# Reading a minibinder's interface with a Lon N-terminal domain

The starting design is a 91-residue minibinder with a leading loop and two helices. Its target is a Lon N-terminal domain-containing protein from Myxococcota.

Target: MRGPMRELGLDNPAALTSLPIFPLPNCVLLPGGLLPLHVFEKRYREMTRDCLAGHQLMGVARLRPGFESSYYGRPPVYEKCGVGRILCSEELPDGRFALLLRGVARAEIARELPSEHNYRLVEARALDDASYDPIDAHDTHRRLISLCDRLAEVIDQGGAQLRDLVRSFDSPGACADAVAAALVMDADARQELLEARDPMVRLQRTLGHVSHLLCELAPCQGAVN

Starting design: MGDFSRSFSFFNDDDDDDDDDDLDEILNELAKDKFIFEAIIEPLEEKVLKLLEEDDDEEAEEILDEIEYYKEILDNFQEVIEMFERRRRER

Structure prediction before any mutation:
Amino acid sequence: MRGPMRELGLDNPAALTSLPIFPLPNCVLLPGGLLPLHVFEKRYREMTRDCLAGHQLMGVARLRPGFESSYYGRPPVYEKCGVGRILCSEELPDGRFALLLRGVARAEIARELPSEHNYRLVEARALDDASYDPIDAHDTHRRLISLCDRLAEVIDQGGAQLRDLVRSFDSPGACADAVAAALVMDADARQELLEARDPMVRLQRTLGHVSHLLCELAPCQGAVN
Amino acid sequence: MGDFSRSFSFFNDDDDDDDDDDLDEILNELAKDKFIFEAIIEPLEEKVLKLLEEDDDEEAEEILDEIEYYKEILDNFQEVIEMFERRRRER
């Protein structure tokens, strides 16, 4: 097992009892993923300062379609969000922030709390992985690794990084999350993966997304089927 | 074990070698993700050119939307990398 950086899970579950959320369009933070952000709105700069002084966690909550009319108020968000930990930050001379978040958990927003701030606070609950049959997971996990190896041959540059990424996890669910974070760009697909507690569902869907990407990058391969 | 999850802004006045190691690790992880994203964009752009030559404009437009998403993420990666590289040089 590698060192503490790879084990940055939700080490402060009490933070979920009063979690600030960052509503963002078409943005889904999967566990294990990295999310670079530029924070320019006053309310979210305030939130960032408060997080940095406190528990350093925020919910990345995807905005629902139709949010534009209420964006500066309280736009509707998906109830399942990624929990991100601030790995590093820099306040720029003009007051904006550059942030890097690491996805550390899945959460469900249980209710919105009263807030004295212009940013929203929620009570959330962690969504833990469902039980799965390790024998079934092993086969699908190996298939994902094999498919990523084939993709790595097609993408030439970056292939070594992809091969390393897919081999960095003993957990099938964590592997699926990391691969999806790097390779699944459709926000709806990422949201469905975020909401799936069953690691087998995540593995199978991620496998399908990687297969589709491989087909887009090359003539369709019969071996993929 | 380590303080990898803490913001660098909290340590600047009294920071030591541990902050340098954390920043290096973070930059290395950012670079890995950036390389993967870059590697996906190029062959997708080649696919778009072929689809346009074959008059398959609808599929080309779908892939162009995917490419735009990746490029937006890459711009954010590059800017954040540059900010932290500048911060590192100023020590």
């Amino acid at each position: 097992m590698r060192g503490p950086m790879r084990e940055l899970g939700l080490d402060n579950p009490a933070a979920l009892t009063s979690l600030p959320i960052f509503p963002l369009p078409n943005c889904v933070l999967l566990p294990g993923g990295l999310l670079p952000l530029h924070v320019f709105e006053k309310r979210y700069r305030e939130m960032t300062r408060d997080c940095l002084a406190g528990h350093q966690l925020m919910g990345v909550a995807r905005l629902r379609p139709g949010f534009e009319s209420s964006y500066y108020g309280r736009p509707p968000v998906y109830e399942k969000c990624g929990v991100g930990r601030i790995l590093c930050s820099e306040e720029l001379p003009d007051g904006r922030f550059a942030l890097l978040l690491r996805g550390v958990a899945r959460a469900e927003i249980a209710r919105e709390l009263p807030s004295e701030h212009n940013y929203r606070l929620v009570e959330a609950r962690a969504l833990d992985d469902a039980s799965y049959d390790p024998i079934d997971a092993h086969d699908t996990h190996r298939r994902l690794i094999s498919l990523c190896d084939r993709l790595a041959e097609v993408i030439d540059q970056g292939g070594a990084q992809l091969r390393d990424l897919v081999r960095s996890f003993d957990s099938p669910g964590a592997c699926a999350d990391a691969v999806a974070a790097a390779l699944v760009m459709d926000a709806d697909a990422r949201q469905e993966l975020l909401e799936a507690r069953d690691p087998m569902v995540r593995l199978q869907r991620t496998l399908g997304h990687v297969s589709h990407l491989l087909c887009e990058l090359a003539p369709c391969q019969g071996a993929v089927n | 074990m380590g303080d990898f999850s803490r913001s660098f802004s909290f340590f600047n006045d009294d920071d030591d070698d541990d902050d340098d190691d954390d920043l290096d690790e973070i930059l290395n992880e950012l670079a890995k993700d950036k390389f993967i994203f870059e590697a996906i964009i190029e062959p997708l752009e080649e696919k778009v050119l072929k689809l346009l030559e074959e008059d398959d404009d609808e599929e080309a437009e779908e892939i162009l939307d995917e490419i735009e998403y990746y490029k937006e993420i890459l711009d954010n990666f590059q800017e954040v990398i540059e900010m932290f590289e500048r911060r590192r040089r100023e020590r």

Helix 1 runs from target Met5 past Leu100 and Leu162 to Leu217. Helix 2 returns across target Met185, Pro36 and Ala98. All structures and binding effects here are inferred by computation, and none is observed. Each design is compared with the reference, the best so far. Changes are always in the binder.

## 1. Loop and helix 1

What follows from p.Arg6Phe, p.Ser7Ala and p.Ala39Ile?

Result: The predicted effect is strongly negative, and no reliable pose emerges. Alanine cannot keep Ser7's side-chain hydrogen bond to target Ser89, and isoleucine may crowd target Ile155, where Ala39 fits. Neither explanation is tested alone.

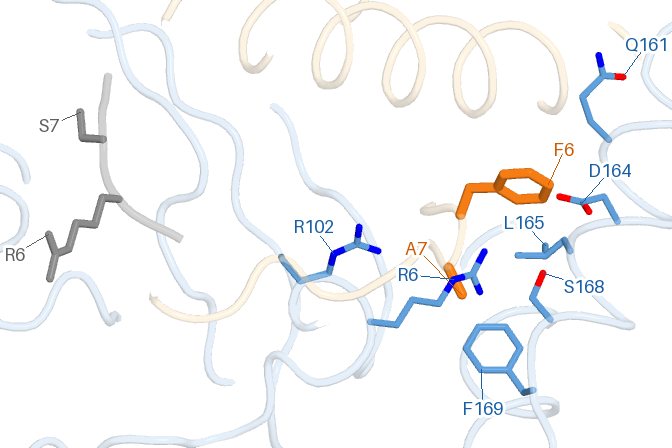
p.Ser7Ala and p.Arg6Phe laid onto the earlier pose, with old side chains gray, new ones orange and target residues, including Arg102 and Asp164, blue. Each close-up shows one of several predicted models, with close polar atoms joined by dashes; the text follows the consensus of the predictions, so the two can differ.

## 2. Helix 2

How do p.Glu66Ala, p.Tyr69Phe, p.Asn76Asp and p.Phe77Asn fare?

Result: They are predicted to be harmful, leaving the pose uncertain. Alanine removes a like charge near target Glu216, and phenylalanine keeps a ring for target Met185. However, a new charge and a lost ring may suit nonpolar target Pro36 poorly.

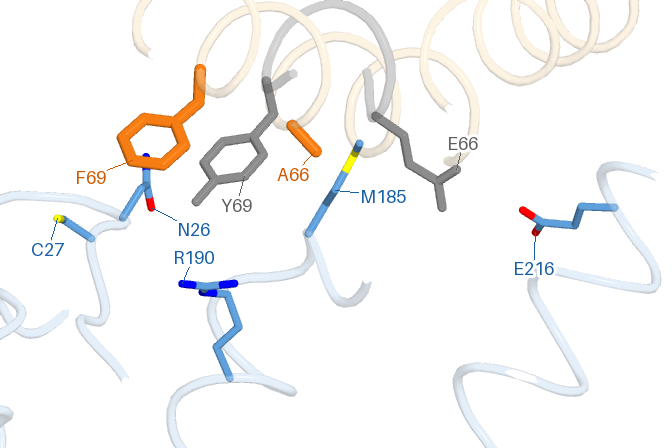
p.Tyr69Phe and p.Glu66Ala with target Asn26, Met185 and Glu216.

## 3. Two phenylalanines

What do p.Phe10Arg and p.Phe35Asn do?

Result: Predicted binding is essentially unchanged, although the pose shifts. Neither residue at position 10 holds a steady contact. Phe35 rests against target Gln161, while asparagine only brushes it and Gly158, so this ring seems dispensable.

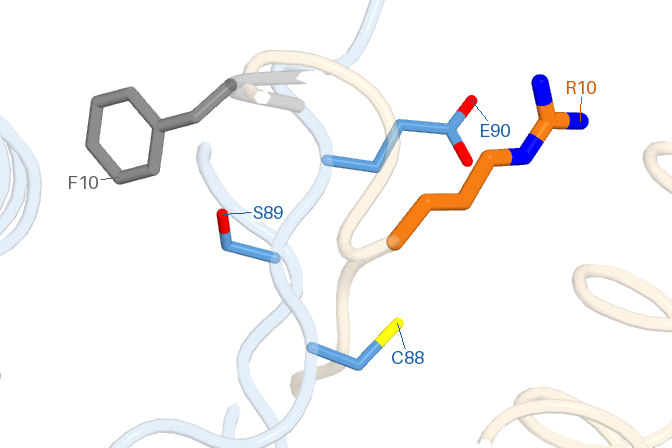
p.Phe10Arg, the old binder laid onto the new pose, with target Cys88, Ser89 and Glu90.

## 4. Around the start of helix 1

What about p.Phe11Asn with p.Asp22Tyr?

Result: The pair is predicted to boost binding, and this design becomes the reference. Position 11 stays unengaged, while Tyr22 just reaches target Leu87. Binder Leu30, Phe35 and Phe84 gain contacts and Phe8 loses one, so the benefit may be indirect.

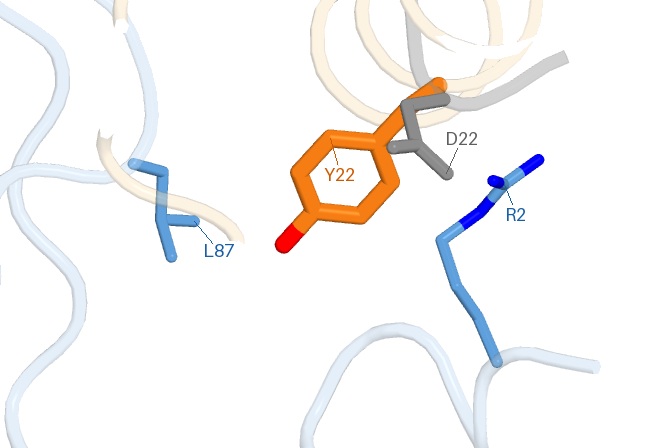
p.Asp22Tyr with target Arg2 and Leu87.

## 5. Two glutamates

How does the binder respond to p.Glu25Arg and p.Glu66Asp?

Result: They are expected to hurt. Arg25 still lies against target Met5, and the shorter Asp66 withdraws from target Glu216. But the pose shifts, and binder Glu29, Leu30 and Lys47 lose contacts. Arginine may be unwelcome near target Arg2.

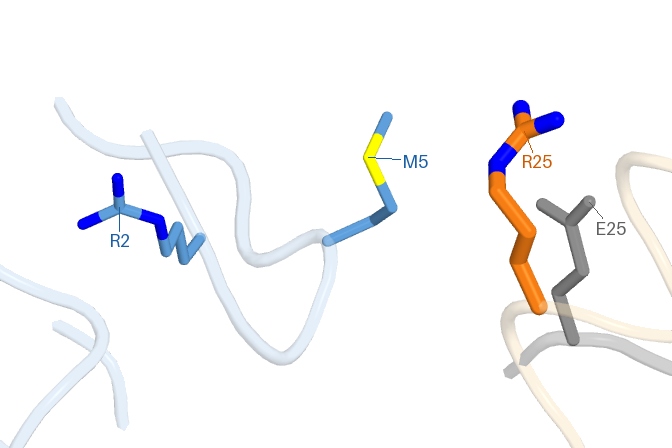
p.Glu25Arg with target Arg2 and Met5.

## 6. Loop residues and tyrosines

What comes of p.Phe4Glu, p.Ser7Lys, p.Tyr22Phe and p.Tyr70Phe?

Result: Predicted binding is reduced. Position 4 loses its light touch on target Ser89, and position 7 remains unengaged. Phe22 moves to target Pro4, while Phe70 keeps target Met185. The shifted pose costs binder Ile26, Glu29 and Leu30 contacts, possibly explaining the decline.

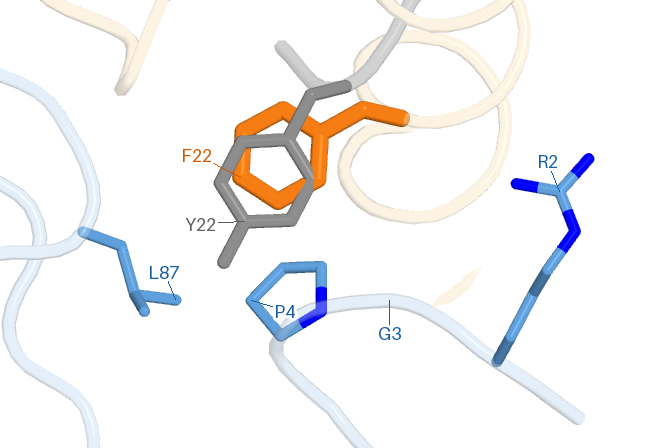
p.Tyr22Phe with target Pro4 and Leu87.

## 7. Along helix 2

What happens with p.Tyr69Lys, p.Asn76Gly and p.Val80Met?

Result: The predicted effect is strongly positive, making this the reference. Lys69 gives up tyrosine's contacts with target Asn26 but keeps Met185 and adds a salt bridge to Asp186. Gly76 loses a hydrogen bond to the backbone of target Pro36. Met80 keeps that proline and trades target Leu37 for Ala98 and Leu99. Charge pairing and longer nonpolar reach plausibly contribute, though their shares are unknown.

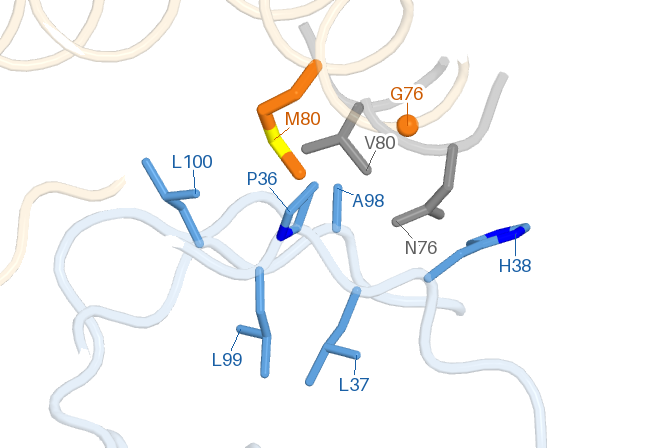
p.Val80Met and p.Asn76Gly with target Pro36, Ala98 and Leu99.

## 8. Three charged positions

Do p.Lys47Glu, p.Glu54Arg and p.Arg87Leu matter?

Result: They are predicted to be harmless, with no clear gain. Position 47 loses its hydrogen bond to the backbone of target Glu216, and position 54 remains unengaged. Leu87 still meets target Glu90 without arginine's salt bridge. Both polar links appear optional.

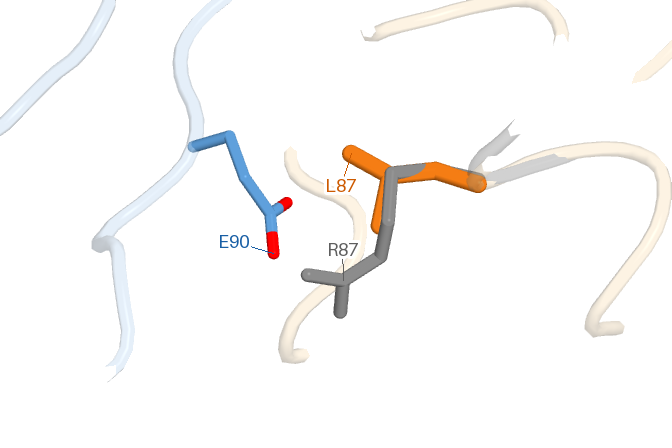
p.Arg87Leu with target Glu90.

## 9. Loop and both helices

How do p.Arg6Gln, p.Lys47Phe, p.Ile73Leu and p.Phe77Leu compare?

Result: Predicted binding holds level in a shifted pose. Position 6 stops grazing target Gln56, and Phe47 leans on target Glu216 without a hydrogen bond. Leu73 keeps target Met185, while Leu77 keeps target Pro36 but loses Leu34. Similar nonpolar side chains seem to suffice there.

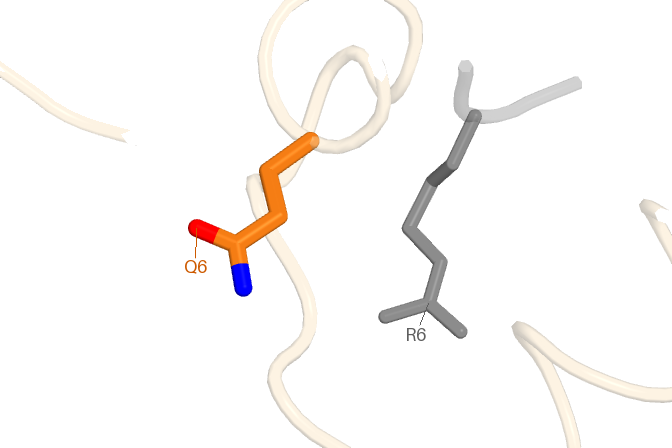
p.Arg6Gln, the old binder laid onto the new pose, with no target residue close enough to draw.

## 10. Larger side chains

What is the effect of p.Tyr22Trp, p.Lys69Arg and p.Phe84Tyr?

Result: No clear difference is predicted. Trp22 spreads from target Met5 to Arg2 and Leu8. Arg69 keeps target Met185 but lacks the Asp186 salt bridge, and Tyr84 leaves target Cys88. Gains and losses may cancel.

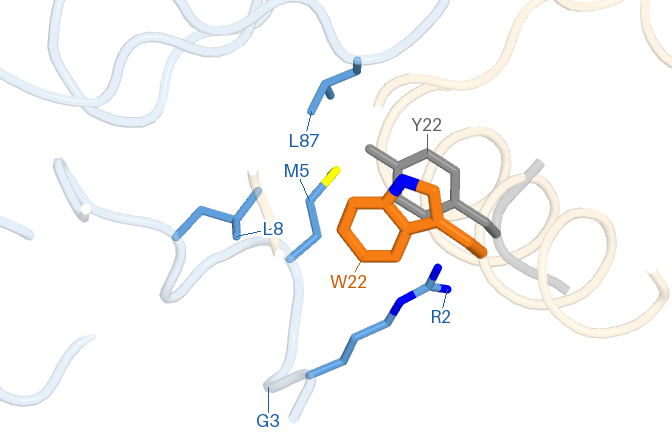
p.Tyr22Trp with target Arg2, Met5 and Leu8.

## 11. Four scattered positions

What do p.Ser7Lys, p.Asp13Glu, p.Lys47Arg and p.Ile73His bring?

Result: Predicted binding is improved, and all four pass into the reference. Lys7 loses serine's hydrogen bonds to target Gln56, position 13 stays unengaged, and Arg47 only grazes target Glu216. His73 keeps target Met185. These contacts do not explain the gain, but binder Phe37 and Tyr70 newly meet target Met185 and Leu183, respectively, which may help.

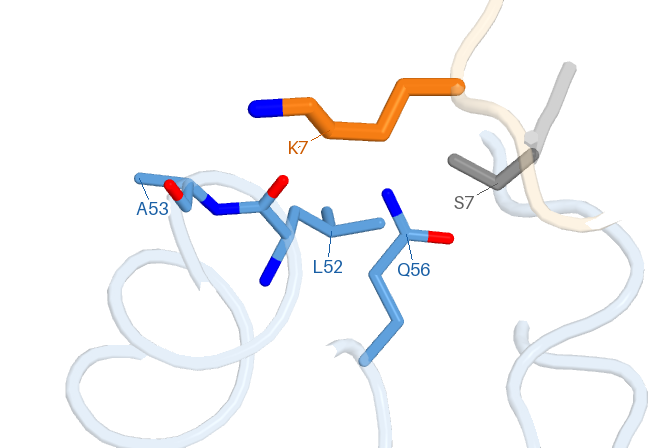
p.Ser7Lys, the old binder laid onto the new pose, with target Leu52 and Gln56.

## 12. Nonpolar replacements

Where do p.Arg6Ala, p.Leu30Val, p.Phe37Leu and p.Met80Leu lead?

Result: The predicted effect is neutral. Ala6 drops faint contacts, Val30 keeps target Leu100, and Leu37 loosens against target Ala182 and Met185. Leu80 moves from methionine's partners to target Leu100. This patch seems to accept several nonpolar shapes.

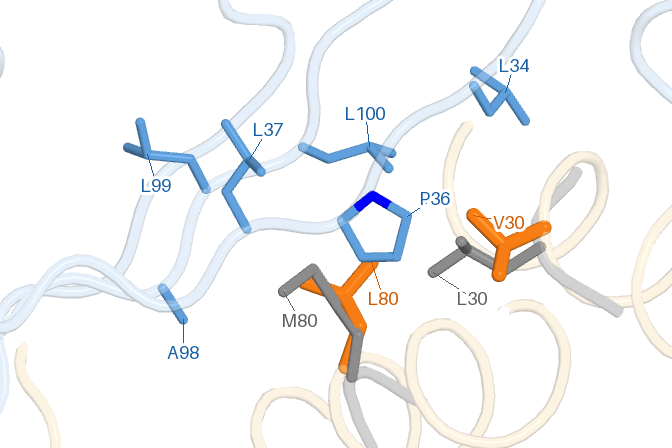
p.Met80Leu and p.Leu30Val with target Pro36, Ala98 and Leu100.

## 13. Mainly helix 1

What follows from p.Arg6Asp, p.Leu30Thr, p.Ile36Met and p.Arg47Tyr?

Result: They are predicted to diminish binding sharply. Asp6 is unengaged, and Tyr47 rests on target Glu216. Thr30 only skims target Leu100; since similarly sized valine is tolerated, polarity may be the problem. Met36 keeps target Leu162 but trades Gln161 for Ala182, and binder Ile40, Tyr70 and Met80 lose contacts. No single cause is isolated.

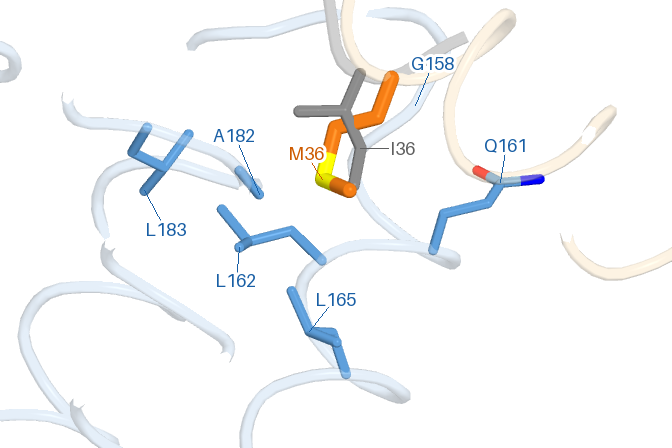
p.Ile36Met with target Gln161, Leu162 and Ala182.

## 14. Across both helices

How do p.Glu29Asp, p.Ala39Gly, p.Glu66Leu and p.Phe77His fare?

Result: Predicted binding stays about the same. Position 29 switches its salt bridge from target Arg6 to Arg102, and Gly39 loosens against target Ile155. Leu66 removes the like charge near target Glu216, without net benefit. His77 keeps a ring against target Pro36 but loses Leu34.

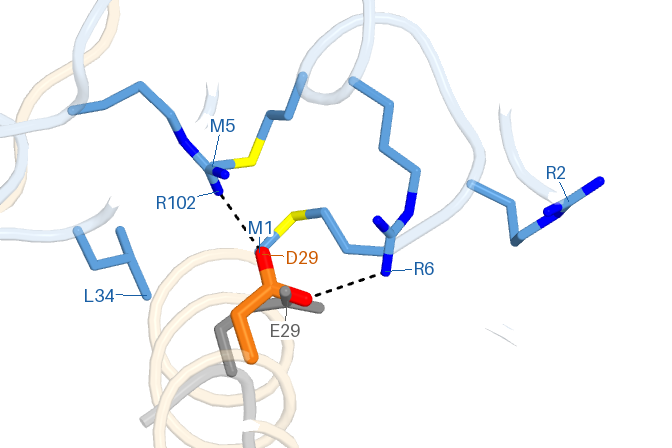
p.Glu29Asp with target Arg6 and Arg102.

## 15. Two helix 1 positions

What about p.Glu25Met and p.Ile40Val?

Result: They are expected neither to help nor to hurt. Met25 keeps target Met5, and Val40 keeps target Leu213. Neither the charge nor the extra carbon appears essential.

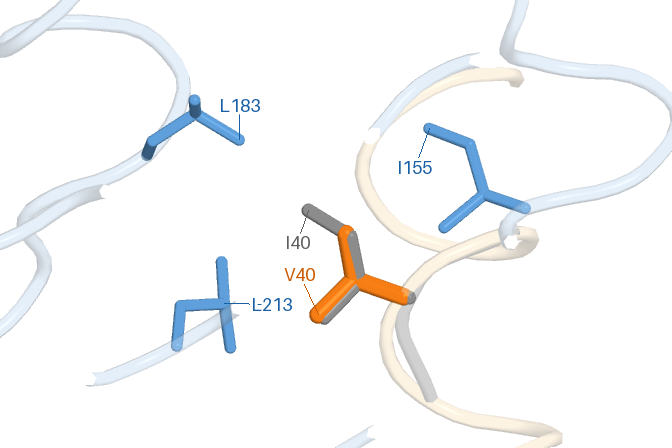
p.Ile40Val with target Ile155, Leu183 and Leu213.

## What the predictions favor

Design 11 is the best overall, carrying the changes from designs 4, 7 and 11. Its modelled interface is confident, and predicted binding is greatly improved over the start.

Final design: MGDFSRKFSFNNEDDDDDDDDYLDEILNELAKDKFIFEAIIEPLEERVLKLLEEDDDEEAEEILDEIEKYKEHLDGFQEMIEMFERRRRER

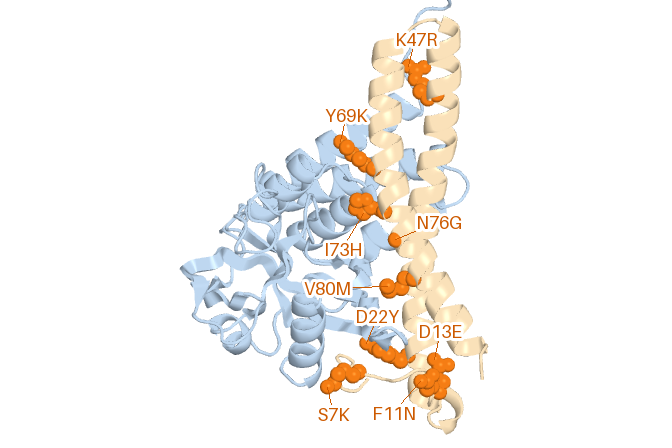
The final complex, with target pale blue, binder pale orange and side chains differing from the start as orange spheres.

The predictions favor a continuous nonpolar face. On helix 1, that means aliphatic residues at 30, 36 and 40, against target Leu100, Leu162 and Leu213, and a small residue at 39 beside target Ile155. Tyrosine or tryptophan at 22 covers target Met5.

On helix 2, binder Lys69, Tyr70 and His73 surround target Met185. Position 77 suits a ring or leucine against target Pro36, and position 80 methionine or leucine. An acid at 29 and lysine at 69 complement target arginines and Asp186, though the latter salt bridge may be replaceable.

Changes to avoid are bulk at 39, arginine at 25, threonine at 30, methionine at 36 and asparagine at 77. Each appears only alongside other changes, so these cautions remain inferences.